# Designing a minibinder against epoxyqueuosine reductase QueH

The surface of interest on QueH, an epoxyqueuosine reductase from Actinomycetota, is the exposed side of a helix, together with a neighboring strand and loop and the edge of another helix. It presents a mixture of aromatic, aliphatic and charged side chains.

Target sequence: MPSILLHTCCAPCLIYPLALLEERGLVVTPFFYNPNIHPFREYRARYFAVVDYCDEHGLSLKVGSYEMERFLASVGVIEPPERCARCFALRLSRAAAEARAHGIASFTTTLLVSPHQNQQLIREAGEAAAAEHGVRFVFEDMTSGYREATEKSREAGMYRQGYCGCVYSEKERYQKSDPPRR

Starting minibinder, 64 residues: MSLHQFFRKIADRFSEEESYGFFVFMEYYEKYGENWEEALKELEEMGLYSEEFLQELKDYMESQ

Predicted starting complex, target first:
Amino acid sequence: MPSILLHTCCAPCLIYPLALLEERGLVVTPFFYNPNIHPFREYRARYFAVVDYCDEHGLSLKVGSYEMERFLASVGVIEPPERCARCFALRLSRAAAEARAHGIASFTTTLLVSPHQNQQLIREAGEAAAAEHGVRFVFEDMTSGYREATEKSREAGMYRQGYCGCVYSEKERYQKSDPPRR
Amino acid sequence: MSLHQFFRKIADRFSEEESYGFFVFMEYYEKYGENWEEALKELEEMGLYSEEFLQELKDYMESQ
Repeated sequence: MPSILLHTCCAPCLIYPLALLEERGLVVTPFFYNPNIHPFREYRARYFAVVDYCDEHGLSLKVGSYEMERFLASVGVIEPPERCARCFALRLSRAAAEARAHGIASFTTTLLVSPHQNQQLIREAGEAAAAEHGVRFVFEDMTSGYREATEKSREAGMYRQGYCGCVYSEKERYQKSDPPRR
Repeated sequence: MSLHQFFRKIADRFSEEESYGFFVFMEYYEKYGENWEEALKELEEMGLYSEEFLQELKDYMESQ
């Protein structure tokens, strides 16, 4: 059966892409690599939530190293959207490399389910990673599944996140985006 | 046991610093070409982790 590597940002984000890909007859290999998540206690919470979900669904989860310093070096103090573009590039380049290393010809990402993420930036990062590593990035706007995934994750009592995982996005959650005056 | 089950065991039994130490170990392990003995030596030389934690890492890697 054909397989696909699914870069996995969190457990709620798995719900819709997993169902979609399995309906297409694909064997899904989830890959958790998220050096952007801070602090370590948040990383651990998301990691175990993904492990629990994968165990429940009989999935063989692959995990990359935390590599928090690589995230910081890659993004520095850069503002969005460039910061998020670099974050996507870091994560999706490693996902493409992982797919290649395991003889998996295609990969995609749970990032595509979120209406809060830039689809074009994800596509650009995924296609660049695919070209670099000789695999295929499967782009699809999956945001139509966001509400169902949110409802199912809440009903299941999954670990709930309030930000994308990085310290900059946490800070921005508590600040206004525009100056109040000139 | 799987790596995930082992890490859950570590997280349940040891300090938060030692939970992070597991990921420090895994980063050295990758850096040394999957050489866990060199990775363990790095952690031992840091002097930050209990002998019990270091022994758990050793026992797990030897069981693989």

Every structure here, and every gain, loss or tie in binding, is a computed estimate rather than a measurement. Each trial starts from the best design so far, and only replacements that improve on it carry forward.

## The binder's loops and second helix

Trial 1 makes F14Y in a binder loop. The starting design has no reliable placement on the target, so Phe14 has no assignable partners. The variant is likely on par with the start. The added hydroxyl leaves the placement unresolved, and Phe14 stays.

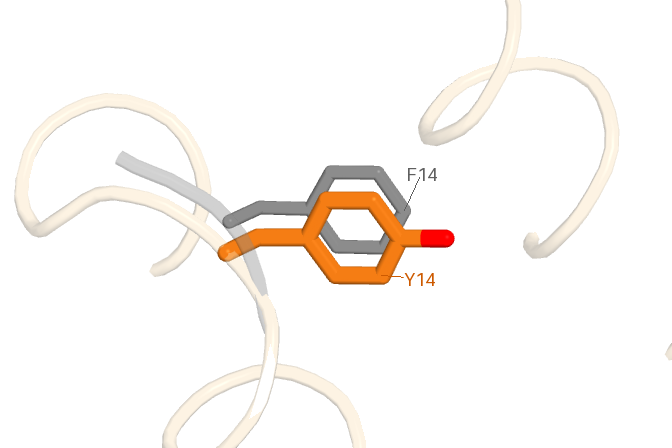
F14Y, with the old side chain gray and the new one orange; target residues, blue in other close-ups, are too distant to draw. In every panel, a dashed line is a polar contact in that particular model; the text follows the consensus of the predictions, so the two can differ.

Trial 2 makes S19E in the binder's second helix, where the partners of Ser19 are also unknown. Carrying it, the design probably binds no differently. It still finds no settled position, so we learn little about this site and keep Ser19.

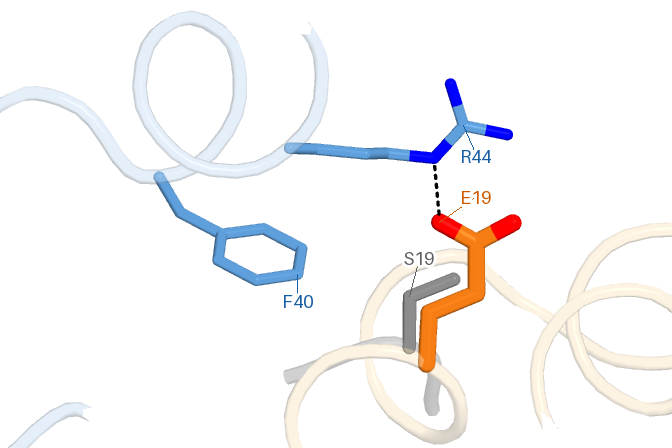
S19E beside target Phe40 and Arg44.

Trial 3 makes S2T in the binder's N-terminal loop, again with no known contacts beforehand. Adding it is predicted to make binding far tighter, and this becomes the best design so far. The binder now has a defined placement, yet Thr2 has no lasting contact with the target, so its contacts do not explain the gain.

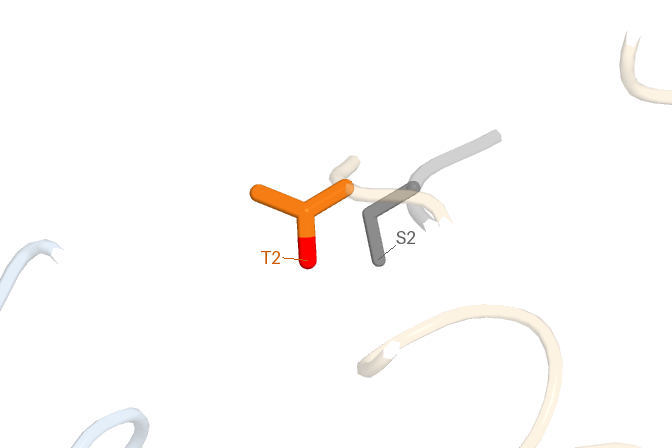
S2T, with no target residue near enough to draw.

## The polar edge at target Ser65 and Arg94

Trial 4 makes E30Q. Binder Glu30 hydrogen-bonds to target Ser65 and forms a salt bridge with Arg94, although it also lies near the target's negative Glu67. With this replacement, binding is expected to weaken greatly, so Glu30 stays. The variant loses its defined placement. Glutamine has nearly the same shape but no charge, which suggests that attraction to Arg94 outweighs any repulsion from Glu67.

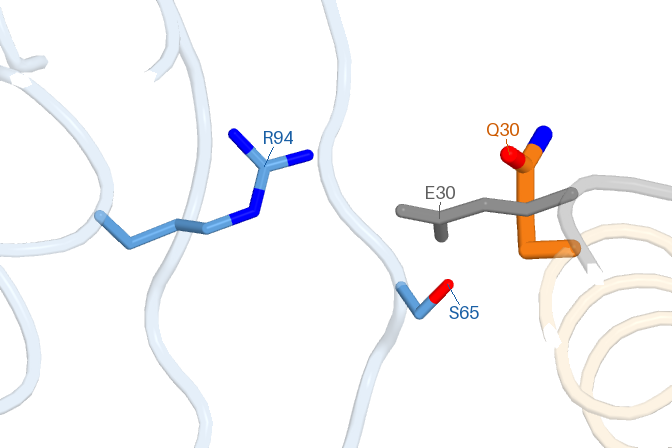
E30Q beside target Ser65 and Arg94.

## The first helix and target Phe48

Trial 5 makes A11S, where binder Ala11 rests against target Phe48. The result is likely a poorer binder than the best design so far and is set aside. Ser11 still touches Phe48 and adds a hydrogen bond to target Arg44. Elsewhere, binder His4 gains contacts with target Val51 and Leu61, but binder Gln5 loses its hydrogen bond to target Asp55, and binder Arg8 its packing against target Val51 and Asp52. The helix seems to shift, giving up more than it gains.

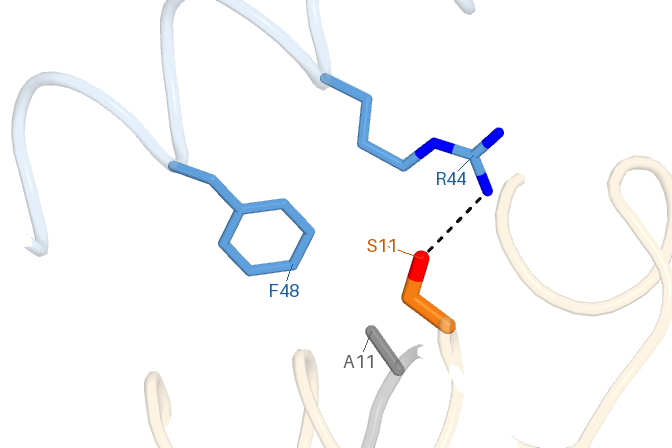
A11S beside target Arg44 and Phe48.

Trial 6 makes R8S+F22H+E27Y. Binder Arg8 lies across target Phe48, Val51 and Asp52, forming a salt bridge with the last. In the second helix, Phe22 grazes target Tyr47, and Glu27 hydrogen-bonds to the backbone of target Glu67. Carrying all three, the design probably binds far more weakly, and none is kept. It can no longer be placed reliably. Losing arginine's reach and charge is a plausible cause, but the effects cannot be separated.

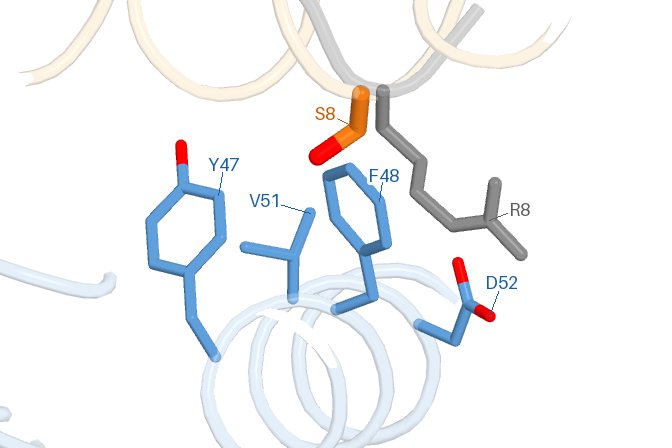
R8S, overlaid on the earlier design's pose, with target Tyr47, Phe48, Val51 and Asp52.

Trial 7 makes F7W, where binder Phe7 nestles against target Tyr47 and Phe48. Adding it is predicted to make binding much weaker, so Phe7 stays. No clear bound arrangement remains, perhaps because the larger indole ring does not fit against this aromatic pair.

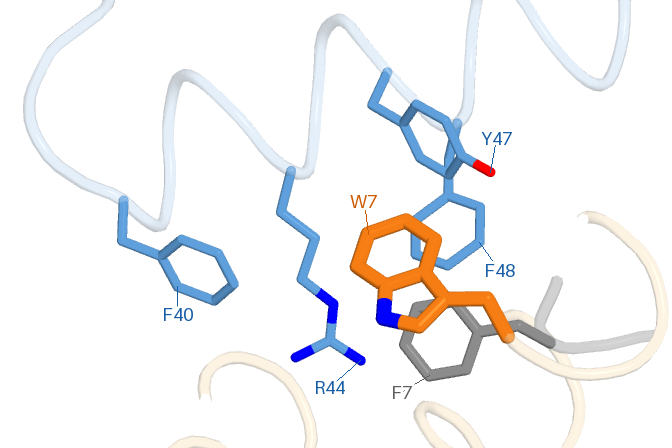
F7W with target Phe40, Arg44, Tyr47 and Phe48.

Trial 8 makes R8I alone, replacing the arginine that spans target Phe48, Val51 and Asp52. If it is introduced, binding is expected to fall sharply, so Arg8 stays. The placement again becomes uncertain. Isoleucine is hydrophobic but shorter and uncharged, suggesting that the site needs both a long stalk for packing and a positive tip for Asp52.

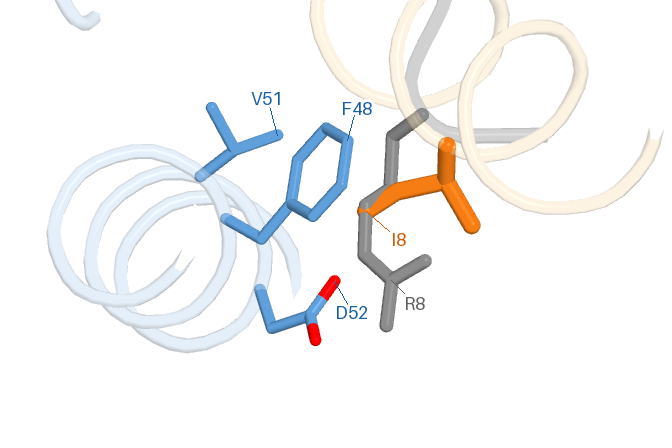
R8I, overlaid on the earlier design's pose, with target Phe48, Val51 and Asp52.

## The second helix and target Phe40

Trial 9 makes E18D, where binder Glu18 has no consistent target partner. The variant is likely a better binder and becomes the best design so far. Asp18 has no such partner either, so direct contacts leave the gain unexplained.

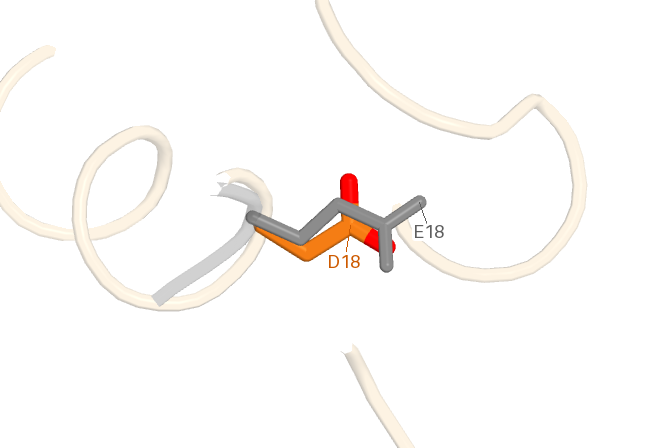
E18D, with no target residue close enough to show.

Trial 10 makes R8E+Y20A+F23Y. Binder Arg8 has its packing and its salt bridge to target Asp52, binder Tyr20 leans on target Phe40, and binder Phe23 meets target Phe40, Tyr43 and Tyr47. Carrying this set, the design is probably a far weaker binder and is dropped. Its position on the target is unresolved. Glu8 may repel Asp52, Ala20 removes a ring, and Tyr23 may bury a hydroxyl; any of these could contribute.

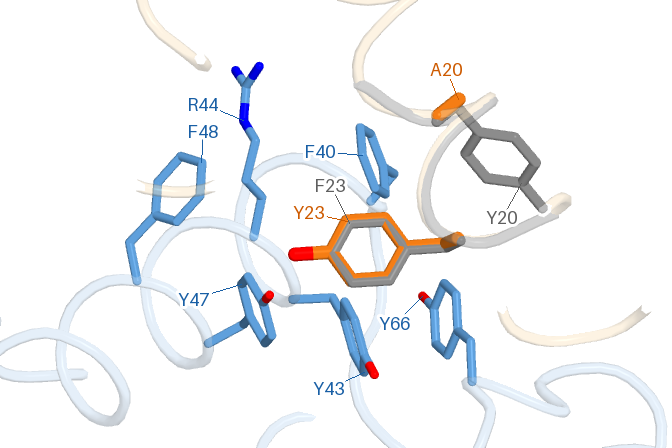
F23Y and Y20A, overlaid on the earlier design's pose, with target residues including Phe40, Tyr43 and Tyr47.

Trial 11 makes R8F+E16K+F23M. Besides Arg8 and Phe23, with the partners just described, it changes binder Glu16, which touches target Phe40 and forms a salt bridge with Arg41. Adding these is predicted to weaken binding greatly, and none carries forward. No dependable placement emerges. Lys16 could repel Arg41, but the accompanying losses of charge at position 8 and a ring at position 23 prevent blaming one replacement.

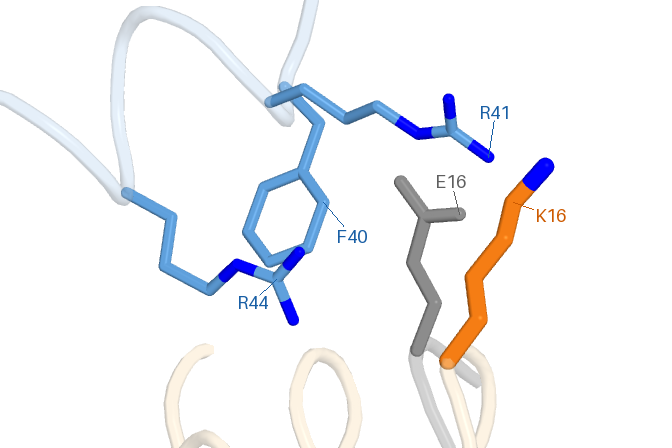
E16K, overlaid on the earlier design's pose, with target Phe40, Arg41 and Arg44.

Trial 12 makes S19N. Binder Ser19 now touches target Phe40 and hydrogen-bonds to Arg44. If asparagine is introduced, binding is expected to improve, and Asn19 is kept. It preserves both interactions and also packs against Arg44. Binder Glu16 gains a salt bridge to that arginine while losing contact with Phe40. The longer amide side chain may help hold Arg44 within this polar network.

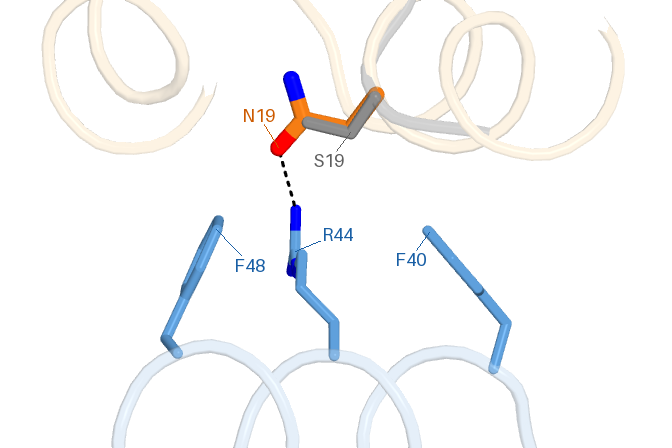
S19N with target Phe40, Arg44 and Phe48.

## The target's strand and the Phe48 patch

Trial 13 makes M26L in the binder's second helix, where Met26 only brushes target Ser65. The variant is likely on par with the best design so far and is not kept. Leu26 makes the same glancing contact, so exchanging these aliphatic side chains apparently adds no useful surface.

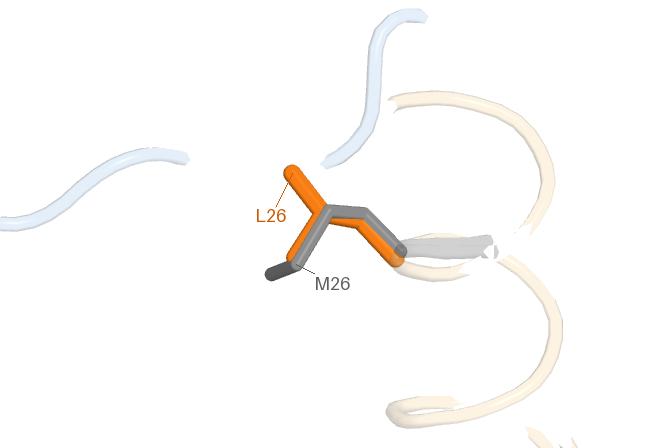
M26L, with no target residue within drawing distance.

Trial 14 makes A11S+M26F+E27G. Binder Ala11 touches target Phe48, and binder Met26 skims target Ser65. Binder Glu27 hydrogen-bonds to the backbone of target Glu67 but sits near the like-charged Glu69. Carrying all three, the design is probably a stronger binder and becomes the best so far.

Ser11 still touches Phe48, Phe26 lies along target Val63, Gly64 and Ser65, and Gly27 just reaches Ser65. Binder Glu16 regains contact with target Phe40, and binder Glu30 adds a hydrogen bond to the Ser65 backbone. Broader packing and less charge repulsion may both help, but neither is isolated. Since A11S alone is unfavorable in trial 5, its presence here does not show that it helps.

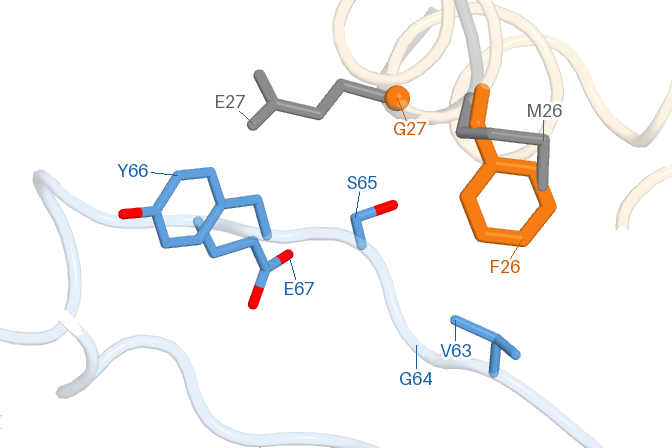
M26F and E27G with target Val63, Gly64, Ser65, Tyr66 and Glu67.

Trial 15 makes S11V, where binder Ser11 sits against target Phe48. Adding it is predicted to make binding weaker, so Ser11 stays. Val11 still meets Phe48, but binder Arg8 loses its packing against target Val51, as does binder Asn19 against target Arg44. The branched side chain may push neighboring surfaces apart.

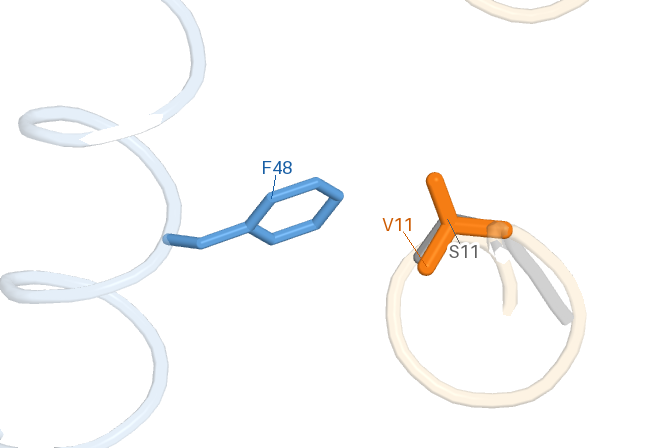
S11V beside target Phe48.

## The whole interface

The best design overall comes from trial 14 and carries S2T+A11S+E18D+S19N+M26F+E27G. Its interface is modelled with confidence, and it is predicted to bind far better than the start.

Final sequence: MTLHQFFRKISDRFSEEDNYGFFVFFGYYEKYGENWEEALKELEEMGLYSEEFLQELKDYMESQ

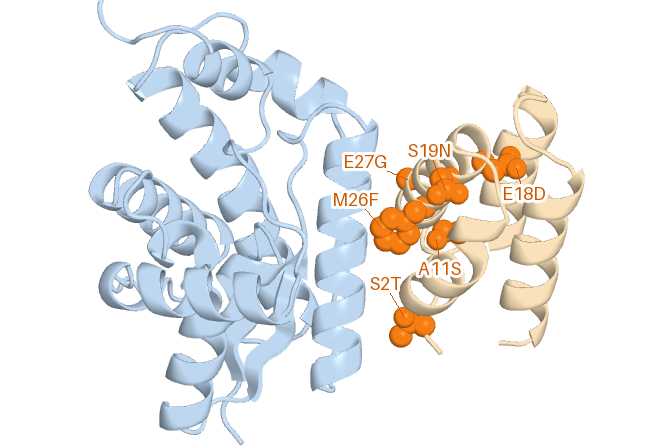
The final complex, with the target pale blue, the binder pale orange and side chains that differ from the start as orange spheres.

On the binder's first helix, the predictions favor Phe7 against target Tyr47 and Phe48, a long, positive Arg8 reaching target Asp52, and a small residue at position 11. Binder His4 and Gln5 add hydrogen bonds to target Tyr47 and Asp55, though neither is varied.

On the second helix, they favor an acidic Glu16 and a polar Asn19 near target Arg41 and Arg44, and a negative Glu30 facing target Ser65 and Arg94. Aromatic rings supply the packing: Tyr20 and Phe23 around target Phe40, and Phe26 along the target's strand. The evidence for positions 16, 20 and 23, and for Phe26, comes from contacts and combined replacements. Binder Thr2 and Asp18 are also favored, despite lacking lasting target contacts.

The predictions argue against removing the charge at binder position 8 or 30, enlarging Phe7 to tryptophan, or placing valine at position 11. More tentatively, they disfavor reversing the charge of Glu16 or disturbing the rings around target Phe40.